# An antibody Fv against methoxymalonate biosynthesis protein HbmJ

The target was methoxymalonate biosynthesis protein HbmJ from Actinomycetes.

Target sequence: MTIEQETGEAVATPAGIEEQLVSYLEERTKARVTPDQDLFRSGVVSSMFAMELIVYLEKEYQVSIAGGDLKLDNFRSVAAMTSLLLRLRGSSDAVGDA

Starting Fv, with heavy chain (HC) and light chain (LC) each numbered sequentially: VH: QVQLVQSGAEVKKPGASVKVSCKASGYTFTNYIIHWVRQAPGQGLEWVGWIILSDGRTFYAQKFRGRVTMTRDTSISTAYMELSRLRSDDTAVYYCARDPQEGVLVTDYFDPWGRGTLVTVSS VL: QAVLTQPPSVSGAPGQRVTISCTGSSSNIGAGSDVHWYQQLPGTAPKLLIYENNELPSGVPDRFSGSKSGTSASLAITGLQAEDEADYYCQSLDDSNGGPVFGGGTQLTVL

Backbone model:
């Protein structure tokens, strides 16, 4: 019996995703980040960094962010990105979506 | 001054295709996203889709998928919208409009707009 | 069929206040999506009037204002002037459509 499966599920939870994203953003931006903070109005995330952020999210959470999901509002806060990631993972688990 | 200059009016027959151009000036073309919006005579506004000008990724309204193609030529700062298998109810003014957010994220509001290109589809 | 509902027309006299409503649903305004407004003068392209519910672009006079509550938004115009005679469109983002949706437009007549 290992703990590895529980760790993976903790990262997949809203709280786990928020914690990971806060840590990532604070490390990359050197600024304090809260889950509800507007990352673009506060200047924490620049438009140039946003492309790097999208690539990070796709690789880390094994999702594809394309089309209508490229809305700024989906990336405006850690909470918003968490909601996006949960929706995208739910969508990819639902095989047969054309 | 930020400007979007569109190609001139077009008259087409049903079943044909039309390609409308939108040339940007006064800003770095590839830093922004372009939307296309149409307006039939005497009617309201209808969003057609967007293109990310830096890499060419697109997203189309469901109504137009399979008939619309959005492209760009970065060497001349010009975006294009091509609509195929035209019908009489495609008669409209087609606007390009800039998404004011730099980068690849879409705000889904529009500033500035081009002056529009009238496309008339009649037999 | 416009996704957002606006009255087809409103009118007012010079100097008066008018409001234009924009009613959405739980999939757009009711989901927390921002509302933007455009002014379209006769024979011209739309022009951004209000963005992000209540923000004014540079060059738009502060007699224009916007608000949002619940599933609805409102554009208010005070000190109505003859040059305000135009069509006005609200616009939001719809989760079901995955993109921008517009109101059907409101024709403002200045009497």
């Amino acid at each position: 019996m290992t703990i590895e499966q529980e760790t993976g599920e903790a990262v997949a939870t809203p709280a786990g995703i928020e914690e990971q994203l806060v840590s990532y953003l604070e490390e990359r931006t050197k600024a304090r980040v809260t889950p509800d903070q507007d990352l673009f109005r506060s200047g924490v995330v620049s438009s140039m960094f946003a492309m790097e952020l999208i690539v990070y999210l796709e690789k880390e959470y094994q999702v594809s962010i394309a089309g209508g999901d490229l809305k700024l509002d989906n990336f405006r806060s850690v909470a918003a990105m968490t909601s996006l990631l949960l929706r995208l993972r739910g969508s990819s688990d639902a095989v047969g979506d054309a | 001054q930020v400007q979007l200059v569109q190609s001139g009016a077009e008259v087409k027959k049903p079943g044909a295709s039309v390609k409308v151009s939108c040339k940007a000036s006064g800003y770095t073309f590839t830093n922004y996203i372009i939307h296309w919006v149409r307006q039939a005579p005497g009617q309201g506004l209808e969003w057609v889709g967007w293109i990310i000008l830096s890499d060419g990724r697109t997203f189309y309204a469901q109504k137009f998928r399979g008939r619309v193609t959005m492209t760009r030529d970065t060497s001349i700062s010009t975006a294009y919208m091509e609509l195929s298998r035209l019908r009489s109810d495609d008669t409209a003014v087609y606007y390009c409009a800039r998404d004011p957010q730099e980068g690849v994220l879409v705000t889904d509001y529009f500033d500035p707009w081009g002056r529009g290109t009238l496309v008339t589809v009649s037999s | 069929q416009a996704v957002l509902t606006q009255p087809p027309s409103v009118s007012g006299a010079p100097g008066q206040r008018v409001t234009i409503s924009c009613t959405g649903s739980s999939s757009n305004i009711g989901a927390g999506s921002d509302v933007h407004w455009y002014q379209q003068l006769p024979g011209t392209a739309p022009k951004l009037l209000i963005y992000e519910n209540n923000e004014l672009p540079s060059g738009v006079p502060d007699r224009f204002s916007g608000s949002k509550s619940g599933t609805s938004a409102s554009l208010a115009i005070t000190g109505l002037q003859a040059e305000d005679e135009a069509d006005y469109y609200c616009q939001s983002l719809d989760d079901s459509n995955g993109g921008p949706v517009f109101g059907g437009g409101t024709q403002l007549t200045v009497l």

All structures and effects on binding described here were computed from models, not measured.

## The tip and flank of CDR-H3

When it came to HC Leu105Val, in the middle of CDR-H3, predicted binding got worse than in the starting design. The leucine had nestled among target Phe40, Ile54, Leu70, Leu72 and Phe75, a hydrophobic pocket formed by helical residues. With valine, the Fv could not be placed reliably on the target. Valine is shorter and branches close to the backbone, so it probably matched the pocket poorly. The starting design remained the current lead.

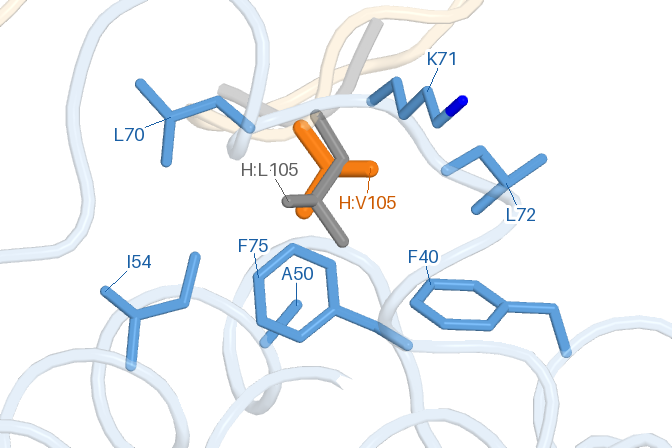
HC Leu105Val is shown with the old side chain in gray, the new one in orange, and target Phe40, Ala50, Ile54, Leu70, Lys71, Leu72 and Phe75 in blue. Each close-up shows one of several predicted models, with close polar atoms joined by dashes; the description keeps to bonds found in a majority of the models.

With HC Gln101Ala, earlier in the same loop, the Fv was expected to bind less avidly than the current lead. Glutamine had rested against target Leu72, whereas the alanine mutant yielded no trustworthy model of the complex. A methyl group may have been too short to preserve that contact.

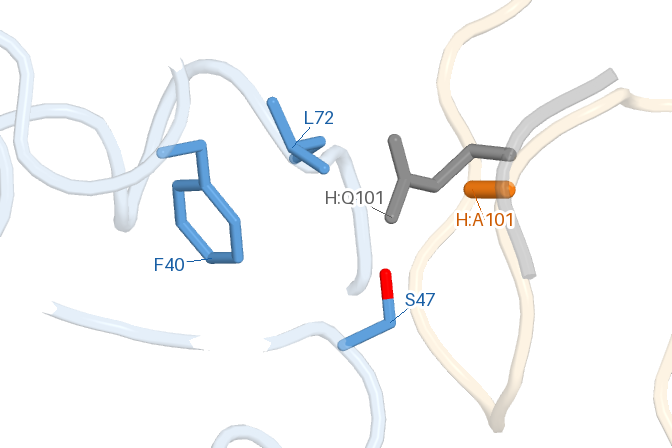
HC Gln101Ala is shown with target Phe40, Ser47 and Leu72.

When HC Leu105Trp was introduced, the computed verdict for binding was impairment. The leucine's seat in the pocket gave way to an uncertain binding arrangement. Tryptophan offers ample nonpolar surface, but its rigid indole was plausibly too bulky for this space.

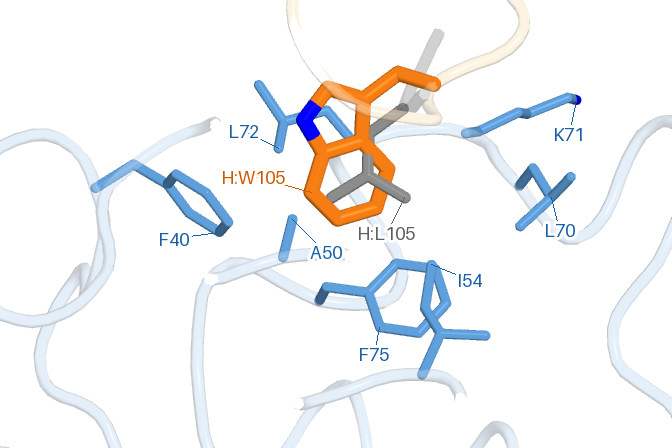
HC Leu105Trp appears among target Phe40, Ile54, Leu70, Leu72 and Phe75.

Against the target, the HC Leu105Tyr mutant was predicted to perform worse than the current lead. Again, no dependable structure emerged to compare with the leucine's pocket contacts. Since both smaller and larger replacements had lost ground, the site appeared to select for shape as well as hydrophobicity, and leucine stayed.

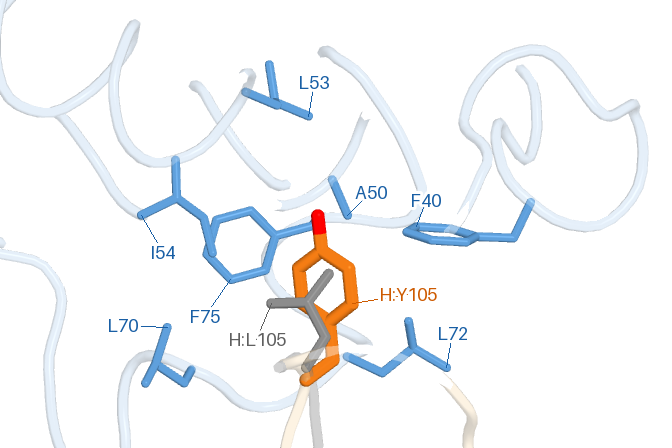
HC Leu105Tyr appears among target Phe40, Ala50, Ile54, Leu70, Leu72 and Phe75.

## Around target Lys71, Met51 and Leu72

As for LC Leu93Phe, in CDR-L3, modelled binding got better, and this mutant became the current lead. Both the old and the new side chain lay against target Lys71. Lysine carries a stretch of methylene groups below its charged tip, and a flat aromatic ring may have covered that stretch more effectively than leucine did.

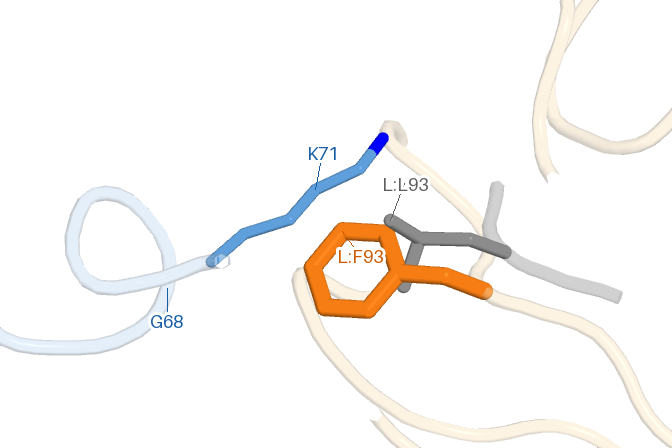
LC Leu93Phe is shown beside target Gly68 and Lys71.

With HC Val104Leu, in CDR-H3, the Fv was predicted to bind less avidly, so valine was kept. Valine had contacted target Met51, while leucine reached both Met51 and Ile54 on the same helix. The added contact did not explain the loss, although the longer side chain might have crowded neighbouring HC Leu105, which also leaned on target Ile54.

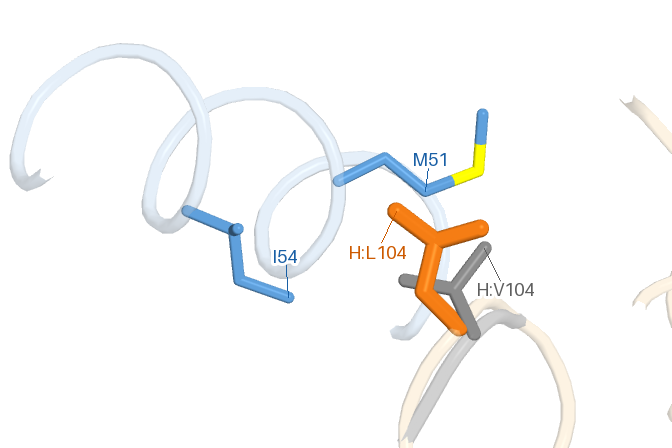
HC Val104Leu is shown beside target Met51 and Ile54.

Once HC Thr107Ala was introduced into CDR-H3, the predicted verdict was improvement, and the mutation joined LC Leu93Phe in the current lead. Threonine had pressed against target Leu72, which alanine only grazed. Next door, HC Val106 formed main-chain hydrogen bonds with target Leu70 and Leu72. Removing a branched, partly polar side chain may have let that backbone pairing settle more comfortably.

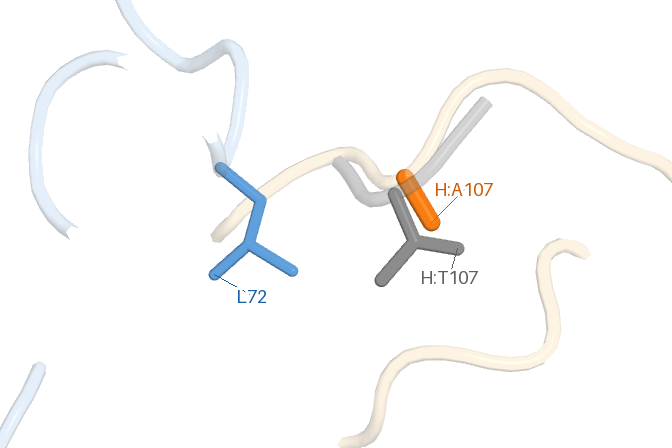
HC Thr107Ala is drawn with target Leu72.

## CDR-H2 and the polar positions of CDR-H3

The HC Ile52Val mutant, altered in CDR-H2, performed worse than the current lead in the predictions. Isoleucine had just reached target Leu70, and valine, one carbon shorter, made no persistent contact with the target. Even this marginal reach may have helped to shield the edge of the hydrophobic patch.

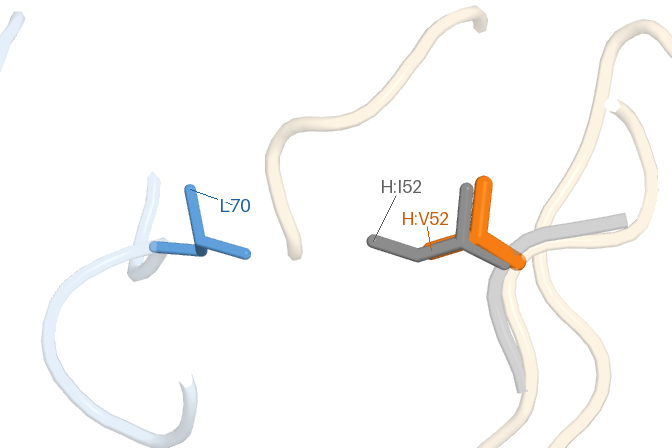
HC Ile52Val is drawn with target Leu70.

When it came to HC Arg57Asp in CDR-H2 together with HC Asp108Met in CDR-H3, predicted binding got far worse. The arginine had brushed target Ile65 and Leu70, and its replacement held no lasting contact. At HC position 108, a glancing approach to target Lys71 became nonpolar packing, and LC Phe93 gained contact with target Gly68.

The pair reversed one charge and removed another near a target lysine, so electrostatic costs may have outweighed the new packing. Neither mutation was tested alone, leaving the cause unassigned, and neither was retained.

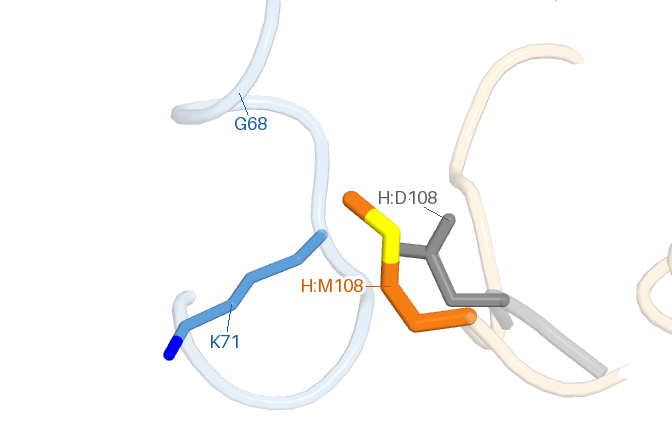
HC Asp108Met is shown with target Gly68 and Lys71.

With HC Gln101Glu, the Fv was expected to hold the target less avidly than the current lead. Glutamate lay against target Leu72 just as glutamine had, so the contacts alone gave no explanation. A carboxylate is costlier to withdraw from water than an amide, however. Together with the alanine result, this suggested that the position needed both length and neutrality.

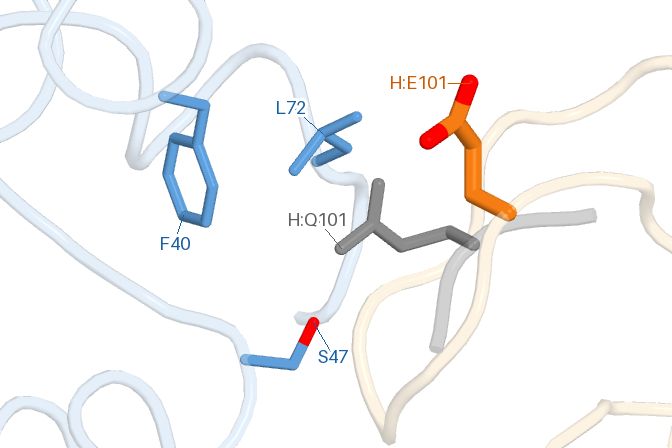
HC Gln101Glu appears with target Phe40, Ser47 and Leu72.

When HC Ile52Arg was introduced, the computed verdict for binding was essentially no change, and the current lead kept its isoleucine. Arginine skimmed target Leu70 as isoleucine had, while LC Phe93 picked up contact with target Gly68. Set beside the valine mutant, this hinted that reach mattered more than charge at this CDR-H2 position.

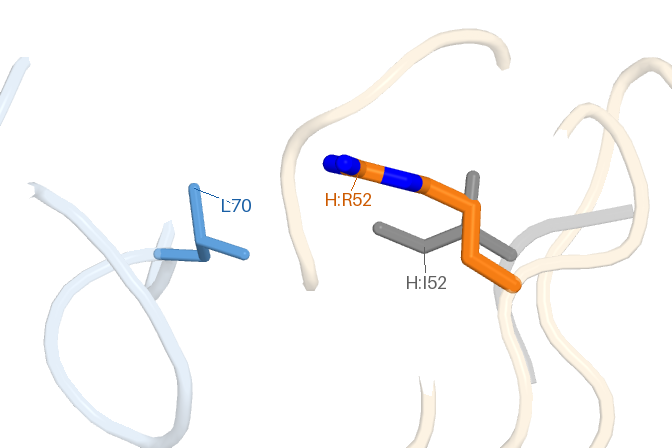
HC Ile52Arg appears beside target Leu70.

Against the target, the HC Glu102Pro mutant was predicted to perform on par with the current lead, and it was not carried forward. Glutamate and proline each made only faint contact with target Ser47. This CDR-H3 position seemed peripheral, tolerating both the loss of a charge and a more constrained backbone.

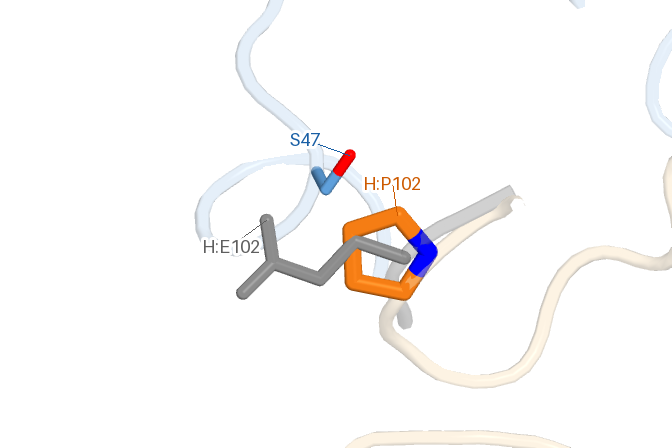
HC Glu102Pro is drawn with target Ser47.

## Target Gly67 to Lys71 and the adjoining pocket

As for LC Asp95Tyr combined with LC Gly98Ser, both in CDR-L3, modelled binding stayed about where it was, and the current lead was unchanged. LC Asp95 had formed a salt bridge with target Lys71, whereas tyrosine found no stable partner on the target. Serine, like the glycine before it, only grazed target Gly68. Meanwhile, HC Asp108 formed its own salt bridge with target Lys71, which may have compensated for the one lost.

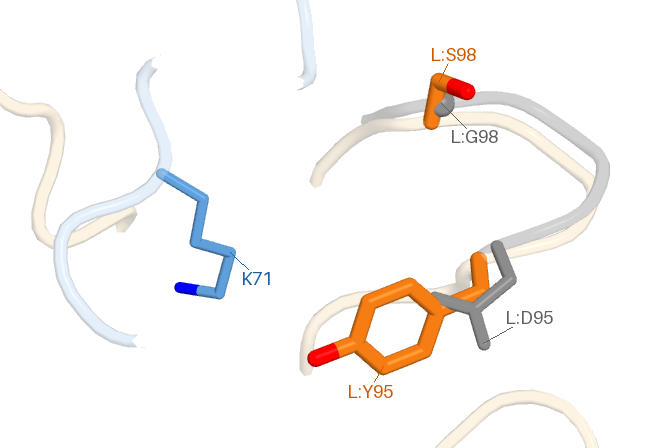
LC Asp95Tyr and LC Gly98Ser are shown with target Lys71.

With HC Phe59Asn in CDR-H2 and HC Leu105Tyr in CDR-H3, the Fv was predicted to bind far less avidly, and both mutations were set aside. The phenylalanine had covered target Gly67 and Gly68, where the absence of side chains allows a ring to approach the backbone closely. Asparagine kept only the Gly67 contact.

In this model the tyrosine did occupy the pocket, meeting target Phe40, Ala50, Ile54, Leu72 and Phe75 and hydrogen bonding to the Ala50 backbone, but it lacked the leucine's contact with Leu70. Tyrosine had already fared poorly alone in the starting design, so it probably contributed to the loss, though each mutation's share remained unknown.

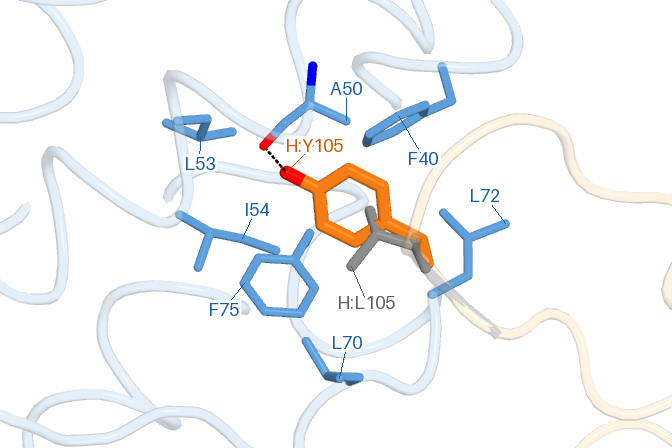
HC Leu105Tyr is shown among target Phe40, Ala50, Leu53, Ile54, Leu70, Leu72 and Phe75.

When HC Ser54Ile in CDR-H2 and LC Asp95Gln in CDR-L3 were introduced together, the predicted verdict for binding was improvement, and both entered the current lead. Neither serine nor isoleucine at HC position 54 engaged the target consistently. Nor did the new glutamine, so the salt bridge from LC Asp95 to target Lys71 disappeared. In its place, HC Asp108 lay against that lysine and paired with its charge, and the backbone of HC Ala107 hydrogen bonded to it.

The lysine may have been better accommodated by CDR-H3 once a competing carboxylate was gone. Yet the mutant containing LC Asp95Tyr had made the same salt-bridge exchange without a gain. The additional contacts or an indirect effect of HC Ile54 could have made the difference, and neither mutation could be credited alone.

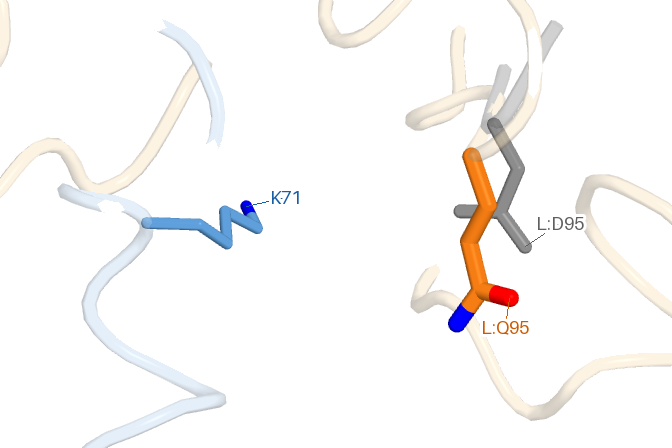
LC Asp95Gln is drawn with target Lys71.

## The interface as a whole

The best design of the series carried HC Ser54Ile, HC Thr107Ala, LC Leu93Phe and LC Asp95Gln. It ranked far above the starting Fv in predicted binding, and its interface was modelled with moderate confidence.

Final Fv: VH: QVQLVQSGAEVKKPGASVKVSCKASGYTFTNYIIHWVRQAPGQGLEWVGWIILIDGRTFYAQKFRGRVTMTRDTSISTAYMELSRLRSDDTAVYYCARDPQEGVLVADYFDPWGRGTLVTVSS VL: QAVLTQPPSVSGAPGQRVTISCTGSSSNIGAGSDVHWYQQLPGTAPKLLIYENNELPSGVPDRFSGSKSGTSASLAITGLQAEDEADYYCQSFDQSNGGPVFGGGTQLTVL

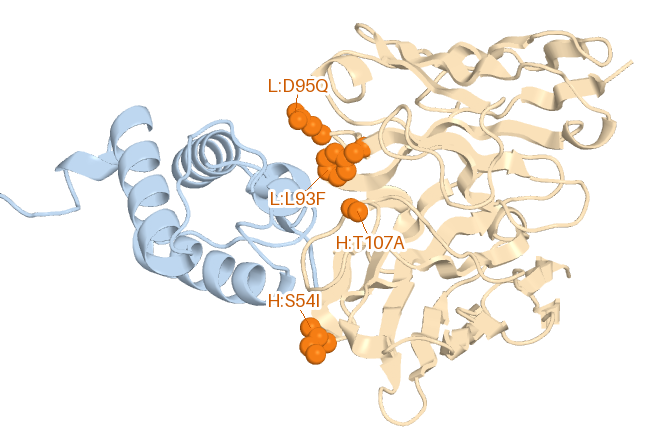
The final complex is shown with the target in pale blue, the Fv in pale orange, and the side chains that differ from the start as orange spheres.

The predictions favored a binder centred on CDR-H3, with HC Leu105 in the pocket of target Phe40, Ile54, Leu70, Leu72 and Phe75, and the HC Val106 backbone paired with target Leu70 and Leu72. Around that anchor they preferred a compact HC Val104 against target Met51, a long, neutral HC Gln101 against target Leu72, and a small HC Ala107.

Aromatic rings supported this core in the models: HC Trp50 on target Gly67 and Leu70, HC Phe59 on target Gly67 and Gly68, and LC Phe93 on target Lys71. In the favored design, HC Asp108 met the charge of that lysine and LC Glu52 paired with target Arg41. LC Asp34 remained near the like charge of target Asp73, a possible liability that went untested.

The predictions disfavored valine or large aromatics at HC position 105, leucine at HC 104, a short or acidic residue at HC 101, and shortening at HC 52. They also weighed heavily against HC Arg57Asp with Asp108Met, and against HC Phe59Asn with Leu105Tyr. Overall, they appeared to reward a close match of shape and polarity more reliably than added contact.